Mutating an antibody Fv against a bacterial helix-turn-helix domain

The target, a bacterial DNA-binding HTH domain-containing protein: MDIQKPTFTHIISKVSRSSSPGLPELRSVRNRYLAEVERFYLTELMKCTSGNVTSACKISGVSRSRLYALLHKHEISRHM

The starting Fv: VH: QVQLVQSGAEVKKPGSSVKVSCKASGGTSNNLHISWVRQAPGQGLEWMGSINFKNGKTNYAQKFQGRVTITADESTSTAYMELSSLRSEDTAVYYCARLGVATLGHWGQGTLVTVSS VL: DIQMTQSPSSVSASVGDRVTITCRASQGIDYPLNWYQQKPGKAPKLLIYANDHLESGVPSRFSGSGSGTDFTLTISSLQPEDFATYYCQQDDNRITFGQGTKVEIK

A model of the two together, with the target as the first chain:
């Protein structure tokens, strides 16, 4: 299974299922889009570092604590 | 959010095998990793092994190496745990759980396996 | 494999008490340490991940601390719904749990 690239249609389908009917608020669309891009980035980060957290922190510029929180948020495994 | 639904309770004789299923539904099933954890009555949690659905790679606890086989069917989003050469000590609740970064954040309801003559 | 040793095995405490549970690893661990709560007849529930991060929906009276070999779960003000068994867990490639700590109200 591959991670879907964030497209407008993809993002709208995700927001509409979790929020109010009709066209969602701009903030909801923005937040969903950023979350999807973040998930895509972190997945690629784990692949290119083979799950090495120290290397991942150096590449991404985030702290170890923040990186664990982000990986947890997006349910991304270190076990590639 | 992913939901994990396990197969029903089983009663087995010593020396036989049991195969428990765990179906993932809802949420995203991308990069799915499933662990199996058991708990004997009145006892603690005991990790048995894990499987990566994408590549089929397994990782087993040393205690269960040789007796446990964990498999996955990506098309049905279902993991299986088979434990062979059952003994009365294997009477336990068997859980599946989604393995995240290093956490087991989503758990199945558990499957009671009773081994008795 | 890394062994996780919890203490105490059980705690008898009153509502409002501060409860502290410790977990010791047999060797230093580079990976995060997690805490779970389990009530009778239920699957375990994640409370704390990555040593000290609170899982969403978990009350703020729960907190985690520690690094290396020594880790602590603290309940700042014990509530009646906190009757449960608590487990620590590590993942150095093979997952191991502590043996559990049962919290009982006097």
């Amino acid at each position: 299974m591959d991670i879907q690239k964030p497209t407008f249609t993809h993002i709208i389908s995700k927001v509409s299922r979790s929020s109010s009917p009709g066209l969602p608020e701009l903030r909801s669309v923005r937040n969903r889009y950023l979350a999807e891009v973040e998930r895509f980035y972190l997945t690629e980060l784990m692949k290119c570092t083979s799950g090495n957290v120290t290397s991942a922190c150096k590449i991404s510029g985030v702290s170890r604590s923040r990186l664990y929180a982000l990986l947890h948020k997006h349910e991304i495994s270190r076990h590639m | 959010q992913v939901q994990l639904v396990q197969s029903g309770a089983e009663v087995k004789k010593p020396g036989s095998s049991v195969k428990v299923s765990c179906k993932a539904s809802g949420g995203t099933s991308n990069n799915l990793h499933i662990s199996w954890v058991r708990q004997a009555p009145g006892q603690g949690l005991e990790w048995m092994g894990s499987i990566n659905f994408k590549n089929g790679k397994t990782n087993y606890a040393q205690k269960f190496q040789g007796r446990v086989t964990i498999t996955a069917d990506e098309s049905t989003s279902t993991a299986y745990m088979e434990l062979s050469s059952l003994r009365s000590e294997d009477t336990a609740v068997y859980y599946c759980a989604r393995l995240g970064v290093a956490t087991l954040g989503h758990w199945g309801q558990g499957t009671l396996v009773t081994v008795s003559s | 494999d890394i062994q996780m040793t919890q203490s105490p095995s059980s705690v008898s405490a009153s509502v409002g008490d501060r409860v502290t549970i410790t977990c010791r690893a047999s060797q230093g661990i580079d990976y995060p340490l997690n805490w779970y709560q389990q009530k009778p007849g239920k699957a375990p529930k994640l409370l704390i991940y990555a040593n000290d991060h609170l899982e969403s929906g978990v009350p703020s009276r729960f907190s985690g601390s520690g690094s290396g070999t020594d880790f602590t779960l603290t309940i700042s003000s014990l509530q009646p719904e906190d009757f449960a068994t608590y487990y620590c867990q590590q993942d150095d490639n093979r997952i191991t749990f502590g043996q559990g700590t049962k919290v009982e109200i006097k």

The site combines a helical face, running from Ser65 through Tyr68 to His72, with the C-terminal loop from Glu75 to Met80. Initially the light chain covers the helix and the heavy chain mostly meets the loop. Binder residues carry H: or L: and are numbered sequentially along each chain; target residues have no prefix. All structures and binding effects here come from prediction rather than experiment. The parent is always the best design so far.

Trial 1 makes H:Val101Ser and H:Thr103Pro, and predicted binding is about unchanged. Valine rests against Tyr68, Leu71 and Arg78, whereas serine hydrogen-bonds to the backbone of Leu71 and His72. Proline gives up only a glancing touch on His72, and L:Asp91 gains a salt bridge to Arg78. Polar gains may offset lost packing. The parent stays.

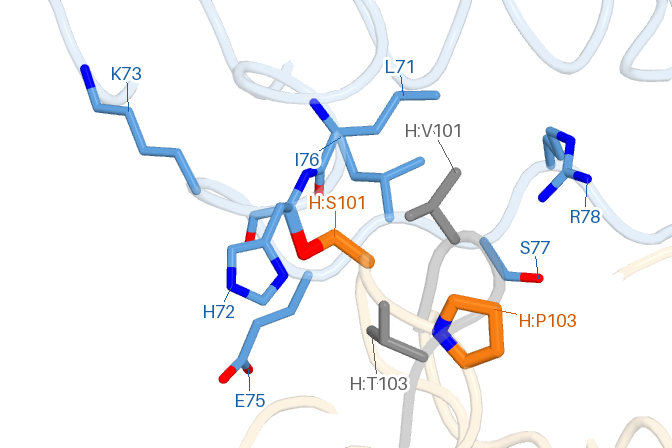
H:Val101Ser and H:Thr103Pro near Leu71, His72 and Arg78, with old side chains gray, new ones orange and target residues blue. Each close-up shows one of several predicted models, with close polar atoms joined by dashes; only those that persist from model to model count as bonds in the text.

With H:Asn52Phe and H:Ala102Gly applied in trial 2, predicted binding is greatly enhanced. Asparagine only grazes His79 and Met80, while phenylalanine packs against both, plausibly because a broad ring suits an imidazole and a methionine. Glycine merely brushes Arg78, but could help by letting CDR-H3 settle. New hydrogen bonds form to Ser77 and Glu75, as those to His79 and Arg78 from H:His33 and H:Val101 disappear. Both mutations carry forward.

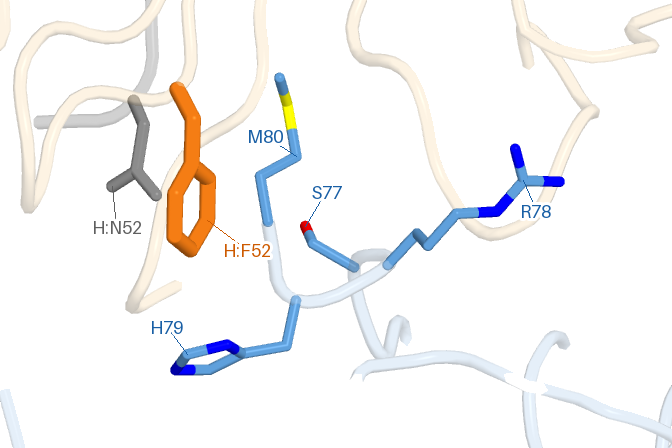
H:Asn52Phe beside Ser77, Arg78, His79 and Met80.

With L:Asp30Glu and L:Asp91Tyr installed in trial 3, we expect a far inferior binder. Position 30 loses its backbone hydrogen bond to Arg64, and tyrosine finds no stable contact to replace the salt bridge that L:Asp91 makes with Arg78 in this parent. The pose moves and H:Phe52 leaves Met80. Removing an acid beside an arginine is a plausible cost.

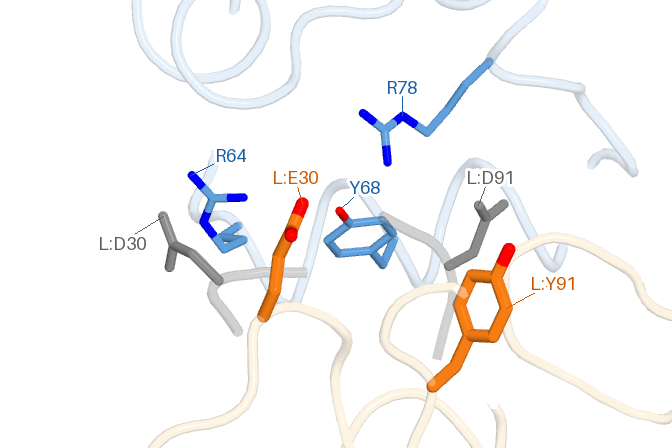
L:Asp30Glu and L:Asp91Tyr with Arg64, Tyr68 and Arg78.

Trial 4 combines H:Thr28Ser and L:Pro32Arg, and predicted binding falls sharply. Serine loses only a marginal contact with Arg39. The light-chain change looks more consequential: proline lies against Tyr68, whereas arginine brings positive charge close to Arg64 and Arg78. The binder shifts, perhaps through repulsion, and H:Phe52 comes off His79.

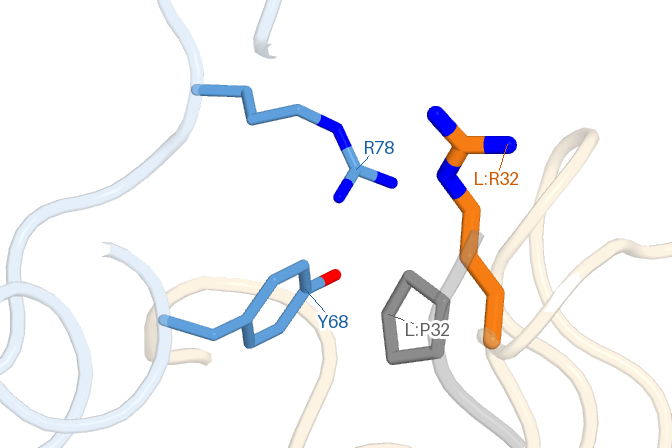
L:Pro32Arg with Tyr68 and Arg78.

With H:Asn55Tyr and L:Tyr49Asp in trial 5, binding is predicted to be much reduced. In the parent, the asparagine hydrogen-bonds to the Met80 backbone and the framework tyrosine covers Ala69 and His72. A short carboxylate probably cannot replace that aromatic surface, but the variant has no reliable pose to inspect.

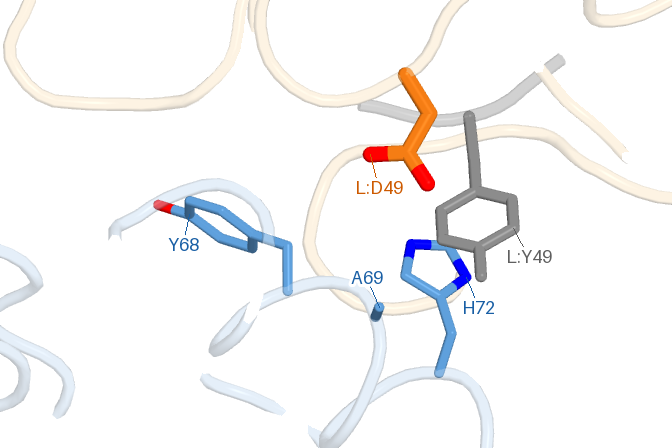
L:Tyr49Asp with Tyr68, Ala69 and His72.

Carrying H:Gly102Asn and L:Ala50Pro, the trial 6 design is expected to prove a much poorer binder. Glycine sits just within reach of Arg78, and alanine packs against Tyr68. Asparagine adds bulk and proline constrains the backbone, so either might disturb a close fit. With the docking uncertain, this remains conjecture.

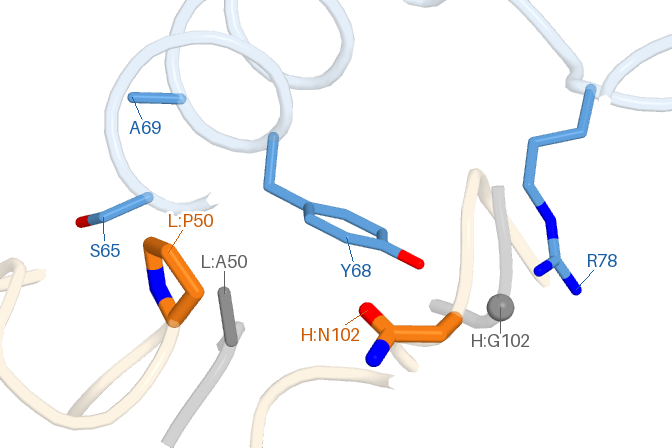
L:Ala50Pro and H:Gly102Asn with Ser65, Tyr68, Ala69 and Arg78.

Trial 7 brings H:Arg98Gln and L:His53Asp, and predicted binding drops steeply. The parent's arginine both salt-bridges Glu75 and bonds to its backbone, while the histidine hydrogen-bonds to Ser65 and lies against Ala69. Glutamine lacks the charge and aspartate the ring, so two anchors are probably weakened together. No convincing pose emerges.

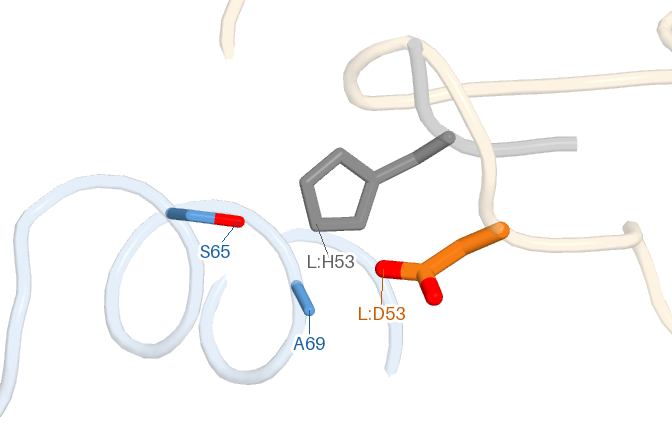
L:His53Asp with Ser65 and Ala69.

With L:Tyr49Glu and L:Asp91Met applied in trial 8, modelled binding is greatly diminished. The ring over Ala69 and His72 again gives way to an acid, and neutral methionine cannot keep the salt bridge to Arg78. Either loss could matter, though the variant cannot be placed with confidence.

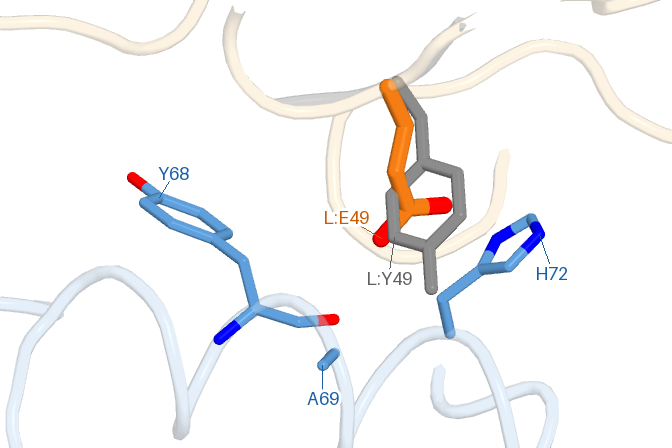
L:Tyr49Glu with Tyr68, Ala69 and His72, the variant laid onto the parent's pose.

With H:Thr28Asn and L:Tyr31Asp installed in trial 9, we expect a superior binder. Threonine only skims Arg39, but asparagine, whose amide suits exposed main chain, hydrogen-bonds to the backbone of His74 and Glu75. Aspartate exchanges a faint Tyr68 contact for a salt bridge to Arg78. H:Gly100 also pairs backbone to backbone with Arg78, although H:Val101 leaves Tyr68. Both mutations may contribute, and both join the parent.

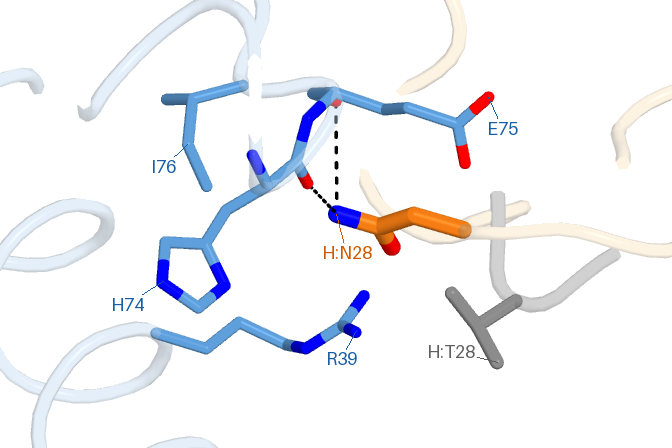
H:Thr28Asn with Arg39, His74, Glu75 and Ile76.

Trial 10 pairs H:Leu32Tyr with H:Gly100Ile, and predicted binding goes well down. The parent's leucine hardly reaches Ser77, while its glycine makes the new backbone bond to Arg78. A branched side chain may obstruct that close approach, but there is no dependable pose to show it.

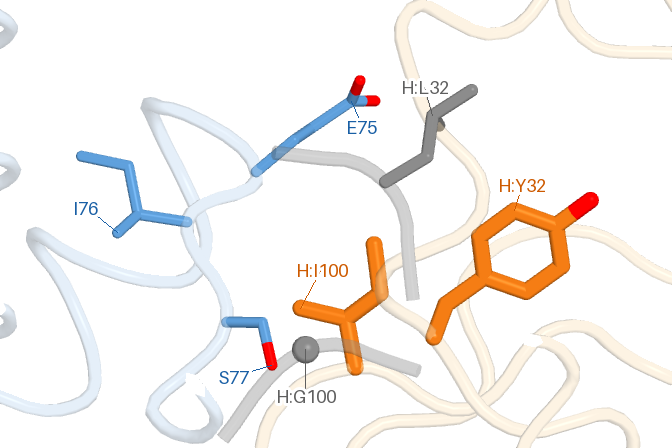
H:Gly100Ile and H:Leu32Tyr with Glu75, Ile76 and Ser77.

With H:Gly100Arg and L:Pro32Ile in trial 11, binding is expected to be much weaker. Arginine adds bulk and charge where glycine meets the Arg78 backbone, and isoleucine replaces the compact ring against Tyr68. Both could spoil the fit, though again the binder's placement is unresolved.

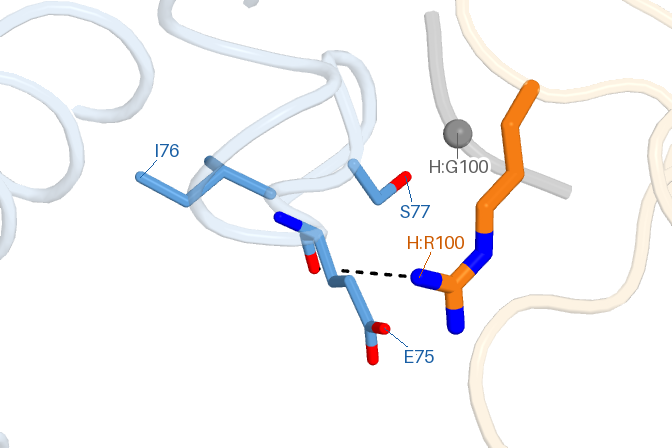
H:Gly100Arg with Glu75, Ile76 and Ser77.

Given H:Asn55Arg and H:Gly100Leu, the trial 12 design is predicted to be a markedly worse binder. Arginine drops the bond to the Met80 backbone and finds no lasting partner. Leucine packs against Glu75, but the backbone pairing with Arg78 is gone, as are the hydrogen bonds of H:Asn28. Taken with the isoleucine and arginine variants, this suggests little room at position 100.

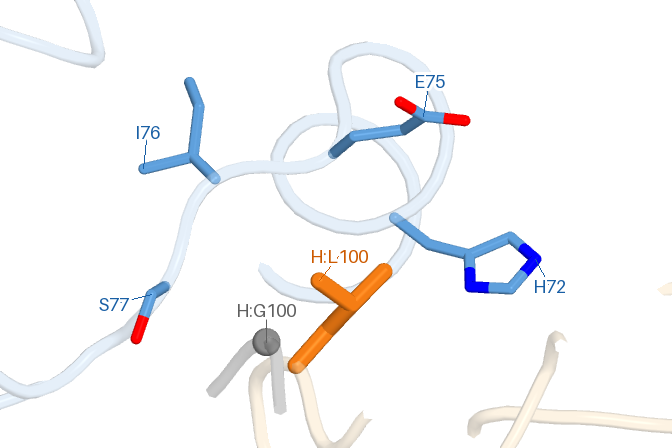
H:Gly100Leu with His72, Glu75, Ile76 and Ser77.

Trial 13 introduces H:Asn28Pro and H:His33Gly, and predicted binding declines heavily. Proline still touches Glu75, but with neither a side-chain amide nor a backbone NH it loses the bonds to His74 and Glu75. Glycine trades histidine's packing on Met80 for a backbone bond to Ser77, apparently too little compensation.

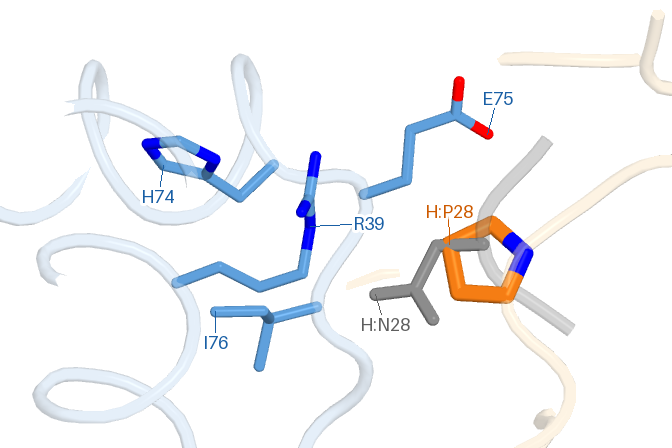
H:Asn28Pro with Arg39, His74, Glu75 and Ile76.

With H:Leu32Gly and H:Leu99Val applied in trial 14, computed binding is strongly reduced. Position 32 makes only slight contact before and after, while position 99 loses its backbone bond to Ser77. The pose changes, breaking bonds from H:Asn28 and H:Asn31 to the target loop. The leucines may support the CDR conformations, which target contacts alone would not reveal.

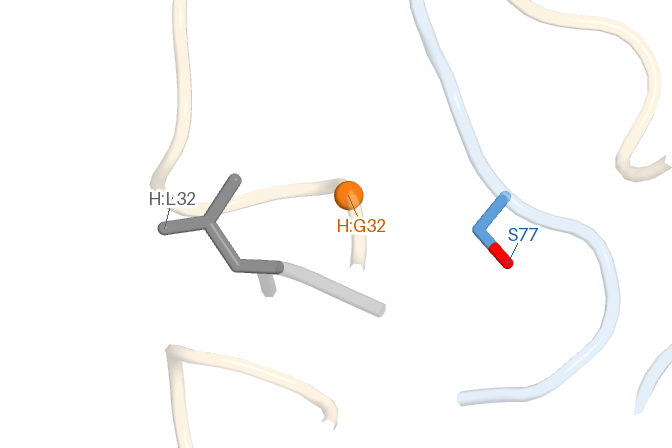
H:Leu32Gly beside Ser77.

With L:Pro32Tyr and L:Tyr49Glu installed in trial 15, we expect a considerably poorer binder. Tyrosine reaches Val53 and Arg78 instead of proline's partner Tyr68. Glutamate hydrogen-bonds to His72 and touches Tyr68, but abandons Ala69. These contacts look reasonable locally, yet the binder repositions and H:Asn28 loses its bonds to His74 and Glu75, which may outweigh them.

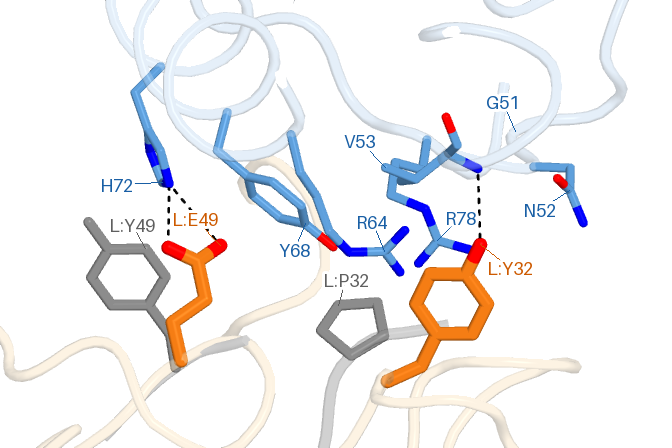
L:Pro32Tyr and L:Tyr49Glu with Val53, Tyr68, His72 and Arg78, the parent laid onto the variant's pose.

Trial 16 makes H:Leu99Ser and H:Val101Thr, and predicted binding moves far downward. Serine loses leucine's backbone bond to Ser77, and threonine keeps Leu71 but swaps Arg78 for His72. H:Asn31 also releases Ser77, and H:His33 moves from Met80 to His79. Since a polar residue at 101 was tolerated in trial 1, albeit in another parent, position 99 is the likelier cause.

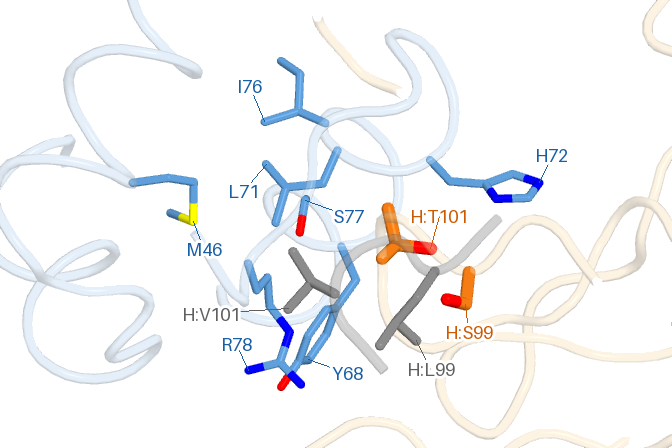
H:Val101Thr and H:Leu99Ser with Leu71, His72, Ser77 and Arg78.

The best design overall comes from trial 9 and carries H:Thr28Asn, H:Asn52Phe, H:Ala102Gly and L:Tyr31Asp. It is predicted to bind far better than the starting Fv, with a moderately confident interface.

Its sequence: VH: QVQLVQSGAEVKKPGSSVKVSCKASGGNSNNLHISWVRQAPGQGLEWMGSIFFKNGKTNYAQKFQGRVTITADESTSTAYMELSSLRSEDTAVYYCARLGVGTLGHWGQGTLVTVSS VL: DIQMTQSPSSVSASVGDRVTITCRASQGIDDPLNWYQQKPGKAPKLLIYANDHLESGVPSRFSGSGSGTDFTLTISSLQPEDFATYYCQQDDNRITFGQGTKVEIK

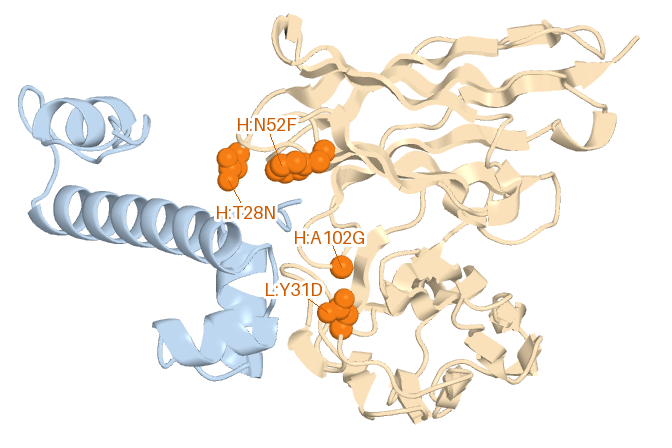
The whole final complex, with the target pale blue, the binder pale orange and side chains that differ from the start as orange spheres.

Mutations came in pairs, so individual preferences are inferences. On the target loop, the predictions favor hydrogen bonding: H:Asn28 to the backbone of His74 and Glu75, basic H:Arg98 to Glu75, the main chain of H:Asn31 and H:Leu99 to Ser77, and H:Asn55 to the Met80 backbone. They favor glycine at H:100 and H:102, an aromatic H:Phe52 over His79 and Met80 with H:His33 alongside, and acids near Arg78, at L:31 and probably L:91.

On the helix, they favor compact L:Pro32 and L:Ala50 against Tyr68, aromatic L:Tyr49 over Ala69 and His72, and hydrogen bonds from L:His53 to Ser65 and L:Glu55 to His72. They argue against bulk at H:100, smaller residues at H:99, acids at L:49, positive charge near Arg64 and Arg78, and new contacts gained at the expense of the hydrogen bonds along the target loop.